# Designing a minibinder for bacterial ribosomal protein bL21

The target is the bacterial large ribosomal subunit protein bL21.

Target sequence: MFAIIQTGGKQVKVTEGQEIYVEKLDVEAGDTFEFTEVLATSDKIGHPYVEGAKVVAEVIKQGRQRKIIVFKYKRRKNYRRKQGHRQAYTKLVVKSIQG

Starting binder: GMSLEEFEELLEYEMDYLETLENILEIVADYIEELKRDGSRAARREERYAKRAYRSFRRIERRVRRRVERMEREFERREREAHQ

The two are predicted to dock like this:
Amino acid sequence: MFAIIQTGGKQVKVTEGQEIYVEKLDVEAGDTFEFTEVLATSDKIGHPYVEGAKVVAEVIKQGRQRKIIVFKYKRRKNYRRKQGHRQAYTKLVVKSIQG
Amino acid sequence: GMSLEEFEELLEYEMDYLETLENILEIVADYIEELKRDGSRAARREERYAKRAYRSFRRIERRVRRRVERMEREFERREREAHQ
């Protein structure tokens, strides 16, 4: 069972129990966060979002570092998108996929 | 009616949606490869679901792509007329 969510302008695949890194959210460690912009699940396709679906996650931490080597192979455009090098992120663990 | 500006906004929305669908297809394809490498009974079951989802998403992506292509040609035509 999987879902694909829209967060921080990106599409992220999630499964229950998975630890994920997403664009920074205004949350604190220990918070429960609900992703409601669900583009798809194994069973359903949104247009663009699956109505009534959500992914419930628990916030593990906030962080700032990114792997530089991965972005060097993407394209020269990575230079412009990586201006700060210090991308803020939120780490979460997926607790449930509902809907 | 729909102005050139309104049509352009609609086209941009559809192009963004098409890009999202293409990203979804890539994500699901990668997931299917992960499940094949796993090979467990649970992974094989999930692989069947993921493959079904992929085919469904690809059907939608093809439909949206054709719509975007038609809209692009129409936008170019209207833009040319507005140039006068």
């Amino acid at each position: 069972m999987f879902a694909i969510i829209q967060t921080g302008g990106k599409q992220v695949k999630v499964t229950e129990g998975q630890e994920i890194y997403v664009e920074k959210l205004d949350v604190e460690a220990g918070d429960t966060f609900e992703f409601t912009e669900v583009l798809a699940t194994s069973d359903k396709i949104g247009h663009p979002y699956v109505e009534g679906a959500k992914v419930v996650a628990e916030v593990i931490k906030q962080g700032r570092q990114r792997k530089i080597i991965v972005f060097k192979y993407k394209r020269r455009k990575n230079y412009r998108r990586k201006q700060g090098h210090r991308q803020a992120y939120t780490k979460l663990v997926v607790k449930s996929i509902q809907g | 009616g729909m102005s050139l500006e309104e049509f352009e906004e609609l086209l941009e929305y559809e192009m963004d949606y098409l890009e999202t669908l293409e990203n979804i297809l890539e994500i699901v394809a990668d997931y299917i490869e992960e499940l094949k490498r796993d090979g467990s009974r649970a992974a094989r079951r999930e692989e069947r679901y993921a493959k079904r989802a992929y085919r469904s998403f690809r059907r939608i992506e093809r439909r949206v792509r054709r719509r975007v292509e038609r809209m692009e040609r129409e936008f170019e035509r209207r833009e040319r007329e507005a140039h006068q």

All structures here are computed rather than measured, so every effect on binding is a prediction.

## 1. Binder position 34

What happens with aspartate in place of Glu34, in the binder's first helix? Predicted affinity is essentially unchanged, and the starting design remains the baseline. Glu34 only grazes the target's Lys13, and the shorter aspartate keeps no lasting contact. That marginal pairing of charges apparently contributes little.

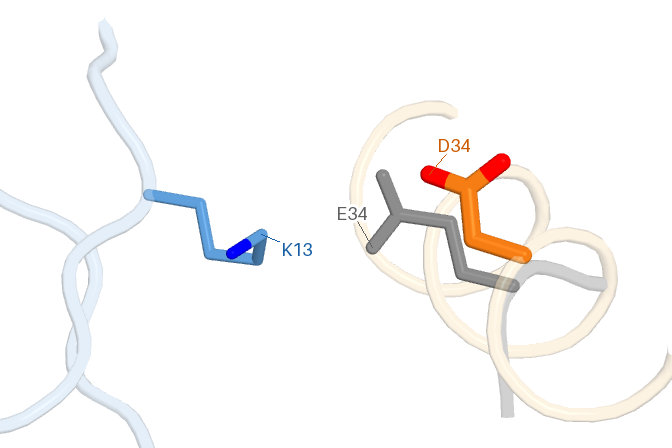
Aspartate (orange) in place of Glu34 (gray), with the target's Lys13 in blue. Dashes in these pictures mark polar contacts in a single prediction; the description keeps to bonds found in a majority of the models.

## 2. Binder position 50

How does the second helix respond to isoleucine in place of Ala50? The variant ranks worse and is set aside. Ala50 lightly touches the target's Phe2, whereas the isoleucine variant cannot be placed reliably. A larger, branched side chain may not fit the available space.

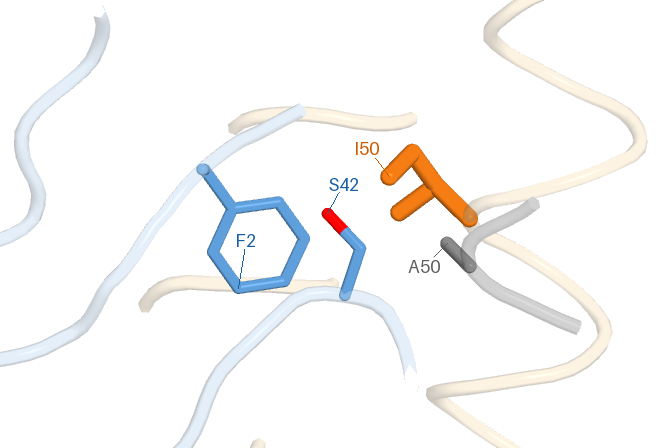
Isoleucine in place of Ala50, with the target's Phe2 and Ser42.

## 3. Binder position 17

What would you expect from asparagine in place of Tyr17, in the first helix? Predicted affinity decreases sharply, so tyrosine stays. Its ring rests against His47 and Pro48 in a target loop, and without it the binding arrangement becomes uncertain. Small, polar asparagine probably cannot supply the broad surface those two target rings favor.

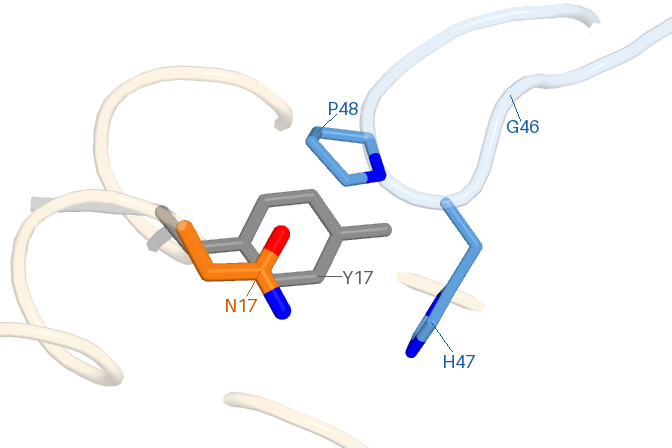
Asparagine in place of Tyr17, overlaid on the earlier pose, with the target's Gly46, His47 and Pro48.

## 4. Binder position 57

What follows from proline in place of Phe57, in the second helix? This mutation is predicted to destabilize the complex severely and is dropped. Phe57 lies against the target's Ala40 and Ile45; with proline, no dependable pose emerges. Proline lacks the backbone amide hydrogen that a helix uses, so it may distort the helix as well as remove the ring.

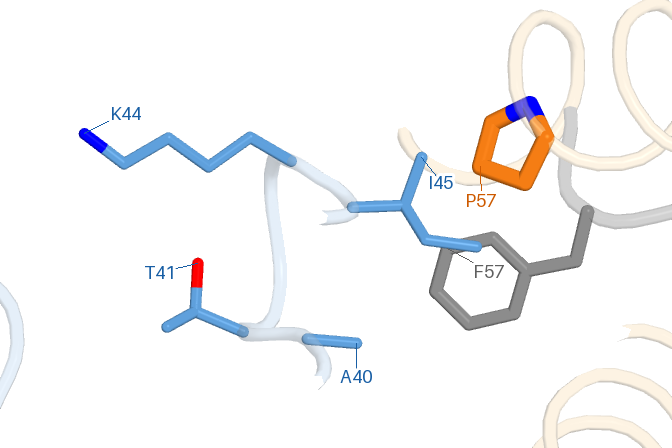
Proline in place of Phe57, with the target's Ala40, Thr41, Lys44 and Ile45.

## 5. Binder position 57

And serine in place of Phe57? The ranking hardly moves, and the baseline keeps phenylalanine. Serine gives up the target's Ala40 and only brushes its Ile45. Since this baseline tolerates losing the ring, proline's penalty more likely comes from its effect on the backbone.

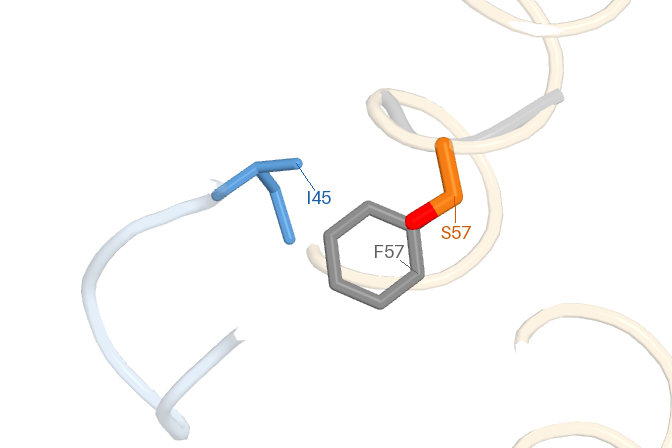
Serine in place of Phe57, with the old binder overlaid on the new pose beside the target's Ile45.

## 6. Binder position 24

How does tyrosine in place of Ile24 fare, midway along the first helix? By the model, this variant is far less likely to bind, and it is discarded. Ile24 nestles against Ile4 and Leu39 on the target's strands, but the tyrosine variant finds no convincing pose. A bulky ring with a polar tip probably suits this hydrophobic patch poorly.

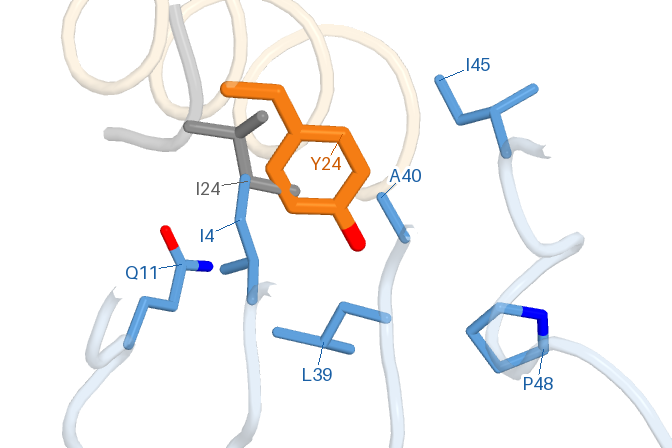
Tyrosine in place of Ile24, with target residues including Ile4, Gln11, Leu39 and Ile45.

## 7. Binder position 20

One turn earlier, what does tryptophan in place of Thr20 do? The modelled interface deteriorates, so threonine remains. Thr20 meets the target's Gln11 and Leu39. Tryptophan keeps Leu39 and reaches the target's Pro48, but it leaves Gln11, which also loses its hydrogen bond to the binder's Asn23. The new packing seems not to repay those losses.

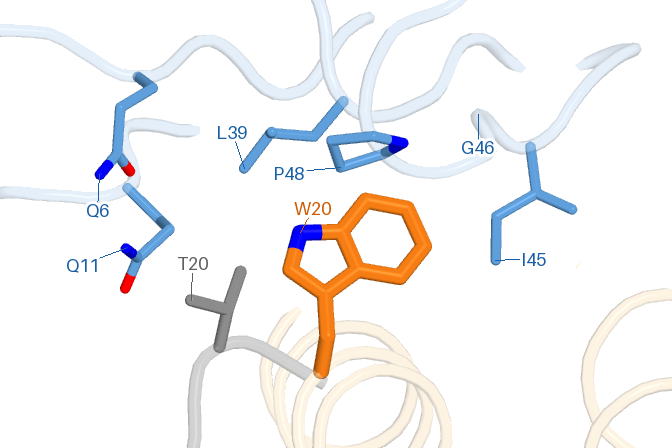
Tryptophan in place of Thr20, with target residues including Gln11, Leu39 and Pro48.

## 8. Binder position 60

What about threonine in place of Ile60, in the second helix? Predicted affinity increases greatly, and this variant becomes the baseline. Where isoleucine only skims the target's Ile45, threonine settles against it, and the binder's Phe57 gains contact with the target's Phe2. The smaller side chain may let the helix sit closer while still offering a methyl group for packing.

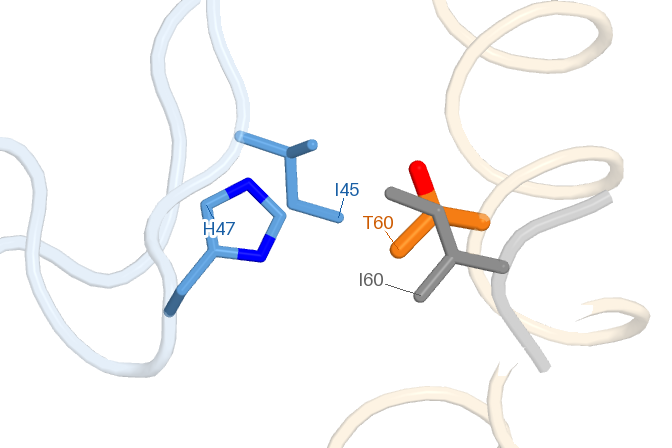
Threonine in place of Ile60, with the target's Ile45 and His47.

## 9. Binder position 31

Where does leucine in place of Tyr31, in the first helix, leave the design? It ranks far worse, and tyrosine is retained. Tyr31 spans the target's Phe2 and Lys13, while leucine reaches only Phe2. The binder's Glu46 also stops packing against the target's Met1. Bridging this site appears to take the reach of the ring, beyond hydrophobicity alone.

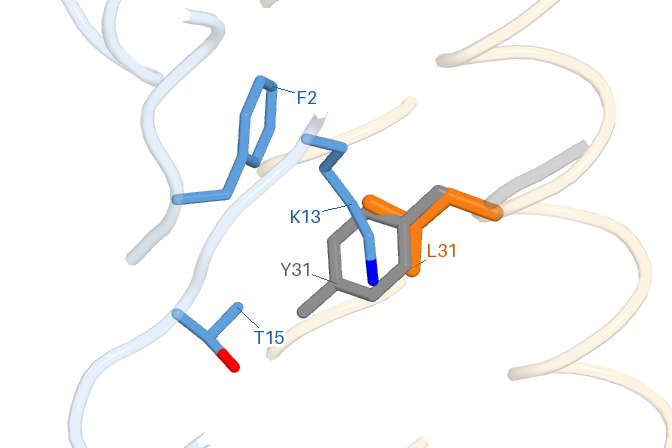
Leucine in place of Tyr31, with the target's Phe2, Lys13 and Thr15.

## 10. Binder position 10

What comes of glutamate in place of Leu10, early in the first helix? Predicted affinity holds about level, and the baseline stands. Neither side chain makes sustained contact with the target, which probably explains why the added charge matters so little.

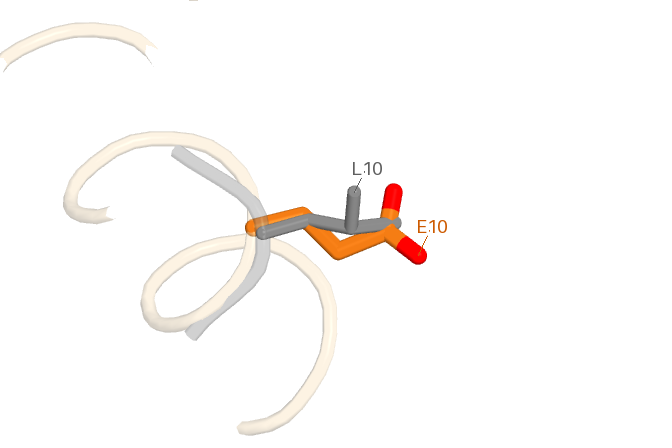
Glutamate in place of Leu10, with no target residue near enough to show.

## 11. Binder position 28

How does the first helix take isoleucine in place of Val28? The modelled interface deteriorates markedly, so valine stays. Val28 sits against the target's Phe2; isoleucine meets the target's Ile4 instead, and the binder shifts. Its Tyr17 loses hydrogen bonds to the target's Gly46 backbone and His47, along with packing on His47. One extra methylene group seems enough to disturb contacts three turns away.

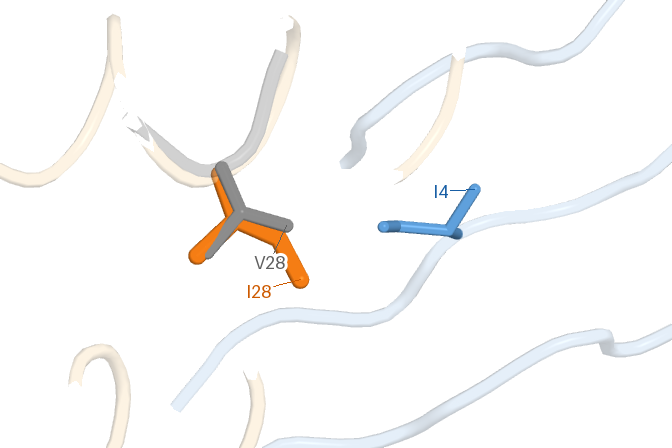
Isoleucine in place of Val28, with the old binder overlaid on the new pose beside the target's Ile4.

## 12. Binder position 57

What is the effect of valine in place of Phe57? Predicted affinity decreases, and the mutation is not kept. Phe57 now touches the target's Phe2, Ala40, Lys44 and Ile45, of which valine retains only Ile45. The binder's Tyr17 also loses its hydrogen bond and packing with the target's His47, and the binder's Leu21 parts from Ile45.

Serine's neutral result belongs to the baseline without Thr60, so the ring may matter more now. Valine's modest helix propensity could also contribute.

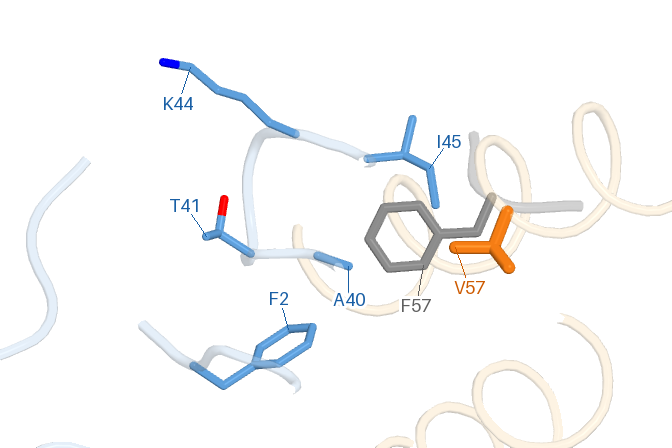
Valine in place of Phe57, with target residues including Phe2, Ala40, Lys44 and Ile45.

## 13. Binder position 13

What happens with phenylalanine in place of Tyr13, in the first helix? The mutation is predicted to stabilize the complex and joins the baseline. Tyrosine scarcely reaches the target's His47 and Pro48, whereas phenylalanine packs against both. His47 now hydrogen-bonds to the binder's Glu14 instead of its Tyr17, which gains packing on the target's Gly46. Removing the hydroxyl plausibly lets the ring lie closer to this loop.

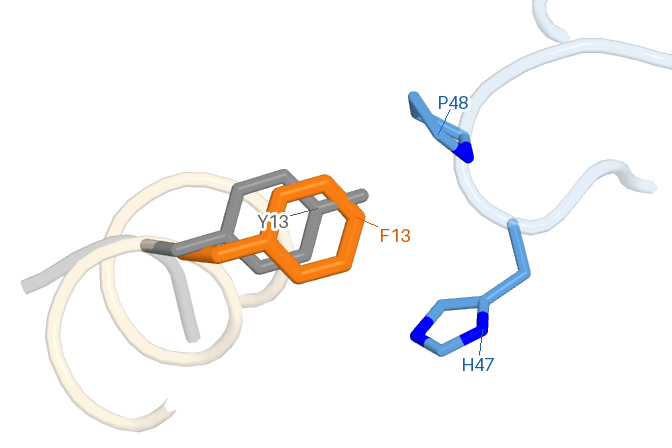
Phenylalanine in place of Tyr13, with the target's His47 and Pro48.

## 14. Binder position 24

How does leucine in place of Ile24 compare? The two rank about equally, so isoleucine stays. Leucine preserves the contacts with the target's Ile4 and Leu39 and adds its Ile45. An aliphatic side chain of the same size seems to serve equally well, with no evident benefit from the extra contact.

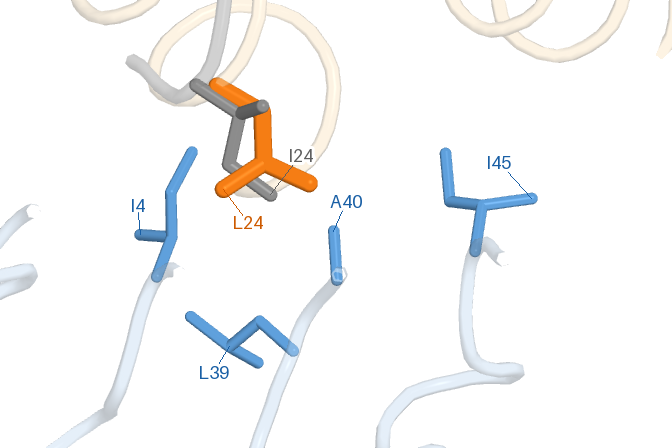
Leucine in place of Ile24, with the target's Ile4, Leu39, Ala40 and Ile45.

## 15. Binder position 24

And tryptophan in place of Ile24? Predicted affinity decreases steeply, leaving the baseline as it is. Isoleucine's fit against the target's Ile4 and Leu39 gives way to an uncertain pose. Taken with tyrosine and leucine, this suggests a site with room for a medium aliphatic group but not a large ring.

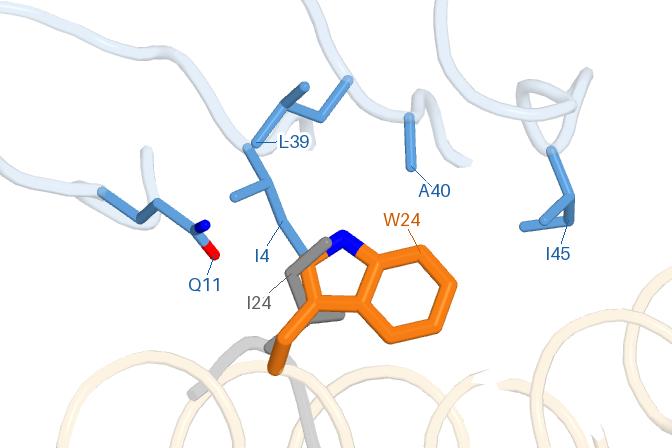
Tryptophan in place of Ile24, with target residues including Ile4, Gln11, Leu39 and Ile45.

## 16. Binder position 49

What would you expect from valine in place of Tyr49, in the second helix? The model makes this variant more likely to bind, and it becomes the baseline. Tyr49 has no persistent target contact, and valine only brushes the target's Ser42. So faint a contact does not explain the gain.

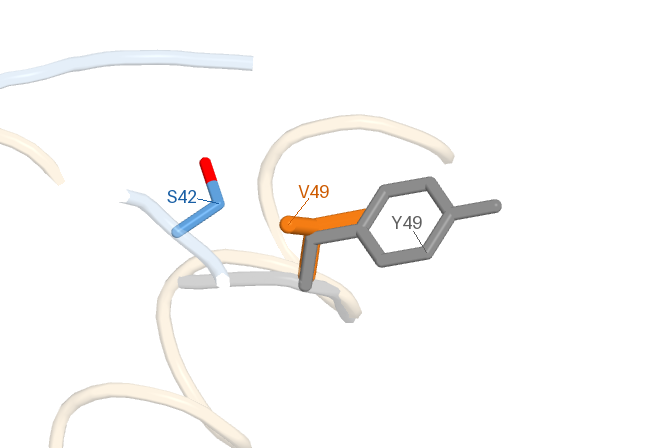
Valine in place of Tyr49, with the target's Ser42.

## 17. Binder position 53

One turn along, what does asparagine in place of Ala53 do? The variant ranks far worse and is set aside. Alanine's methyl group tucks against the target's Phe2 and Ser42, while asparagine leaves the binder's placement in doubt. The gap is probably too tight for a larger, polar group.

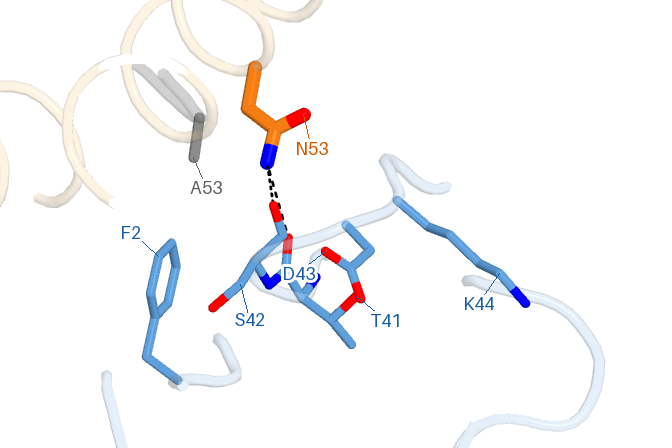
Asparagine in place of Ala53, with target residues including Phe2, Thr41 and Ser42.

## What this target wants from a binder

The best design carries threonine in place of Ile60, phenylalanine in place of Tyr13 and valine in place of Tyr49. It ranks far better than the start, and its interface is predicted with confidence.

Final binder: GMSLEEFEELLEFEMDYLETLENILEIVADYIEELKRDGSRAARREERVAKRAYRSFRRTERRVRRRVERMEREFERREREAHQ

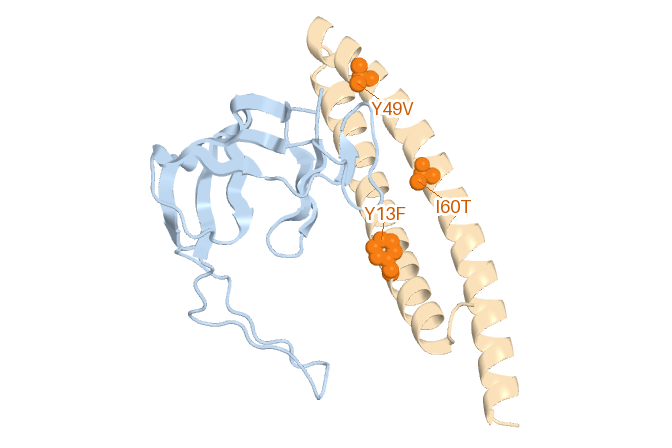
The final complex, with the target pale blue, the binder pale orange and side chains that differ from the start as orange spheres.

Along the binder's first helix, the predictions favor aromatic rings at both ends of the interface: Phe13 and Tyr17 against the target's His47 and Pro48, and Tyr31 across its Phe2 and Lys13. Between them, moderate sizes do best: threonine at 20, isoleucine or leucine at 24, and valine at 28. The binder's Glu14 and Asn23 add hydrogen bonds, and its Leu21 and Ile27 add packing, though no variant tests these directly.

On the second helix, the predictions favor alanine at 50 and 53, valine at 49, and threonine at 60 against the target's Ile45. With that threonine present, phenylalanine is preferred to valine at 57. The binder's Glu46, also untested, hydrogen-bonds to the backbone of the target's Met1.

The predictions disfavor large rings at binder positions 20 and 24, extra bulk at 28, 50 and 53, loss of the rings at 17 and 31, and proline at 57.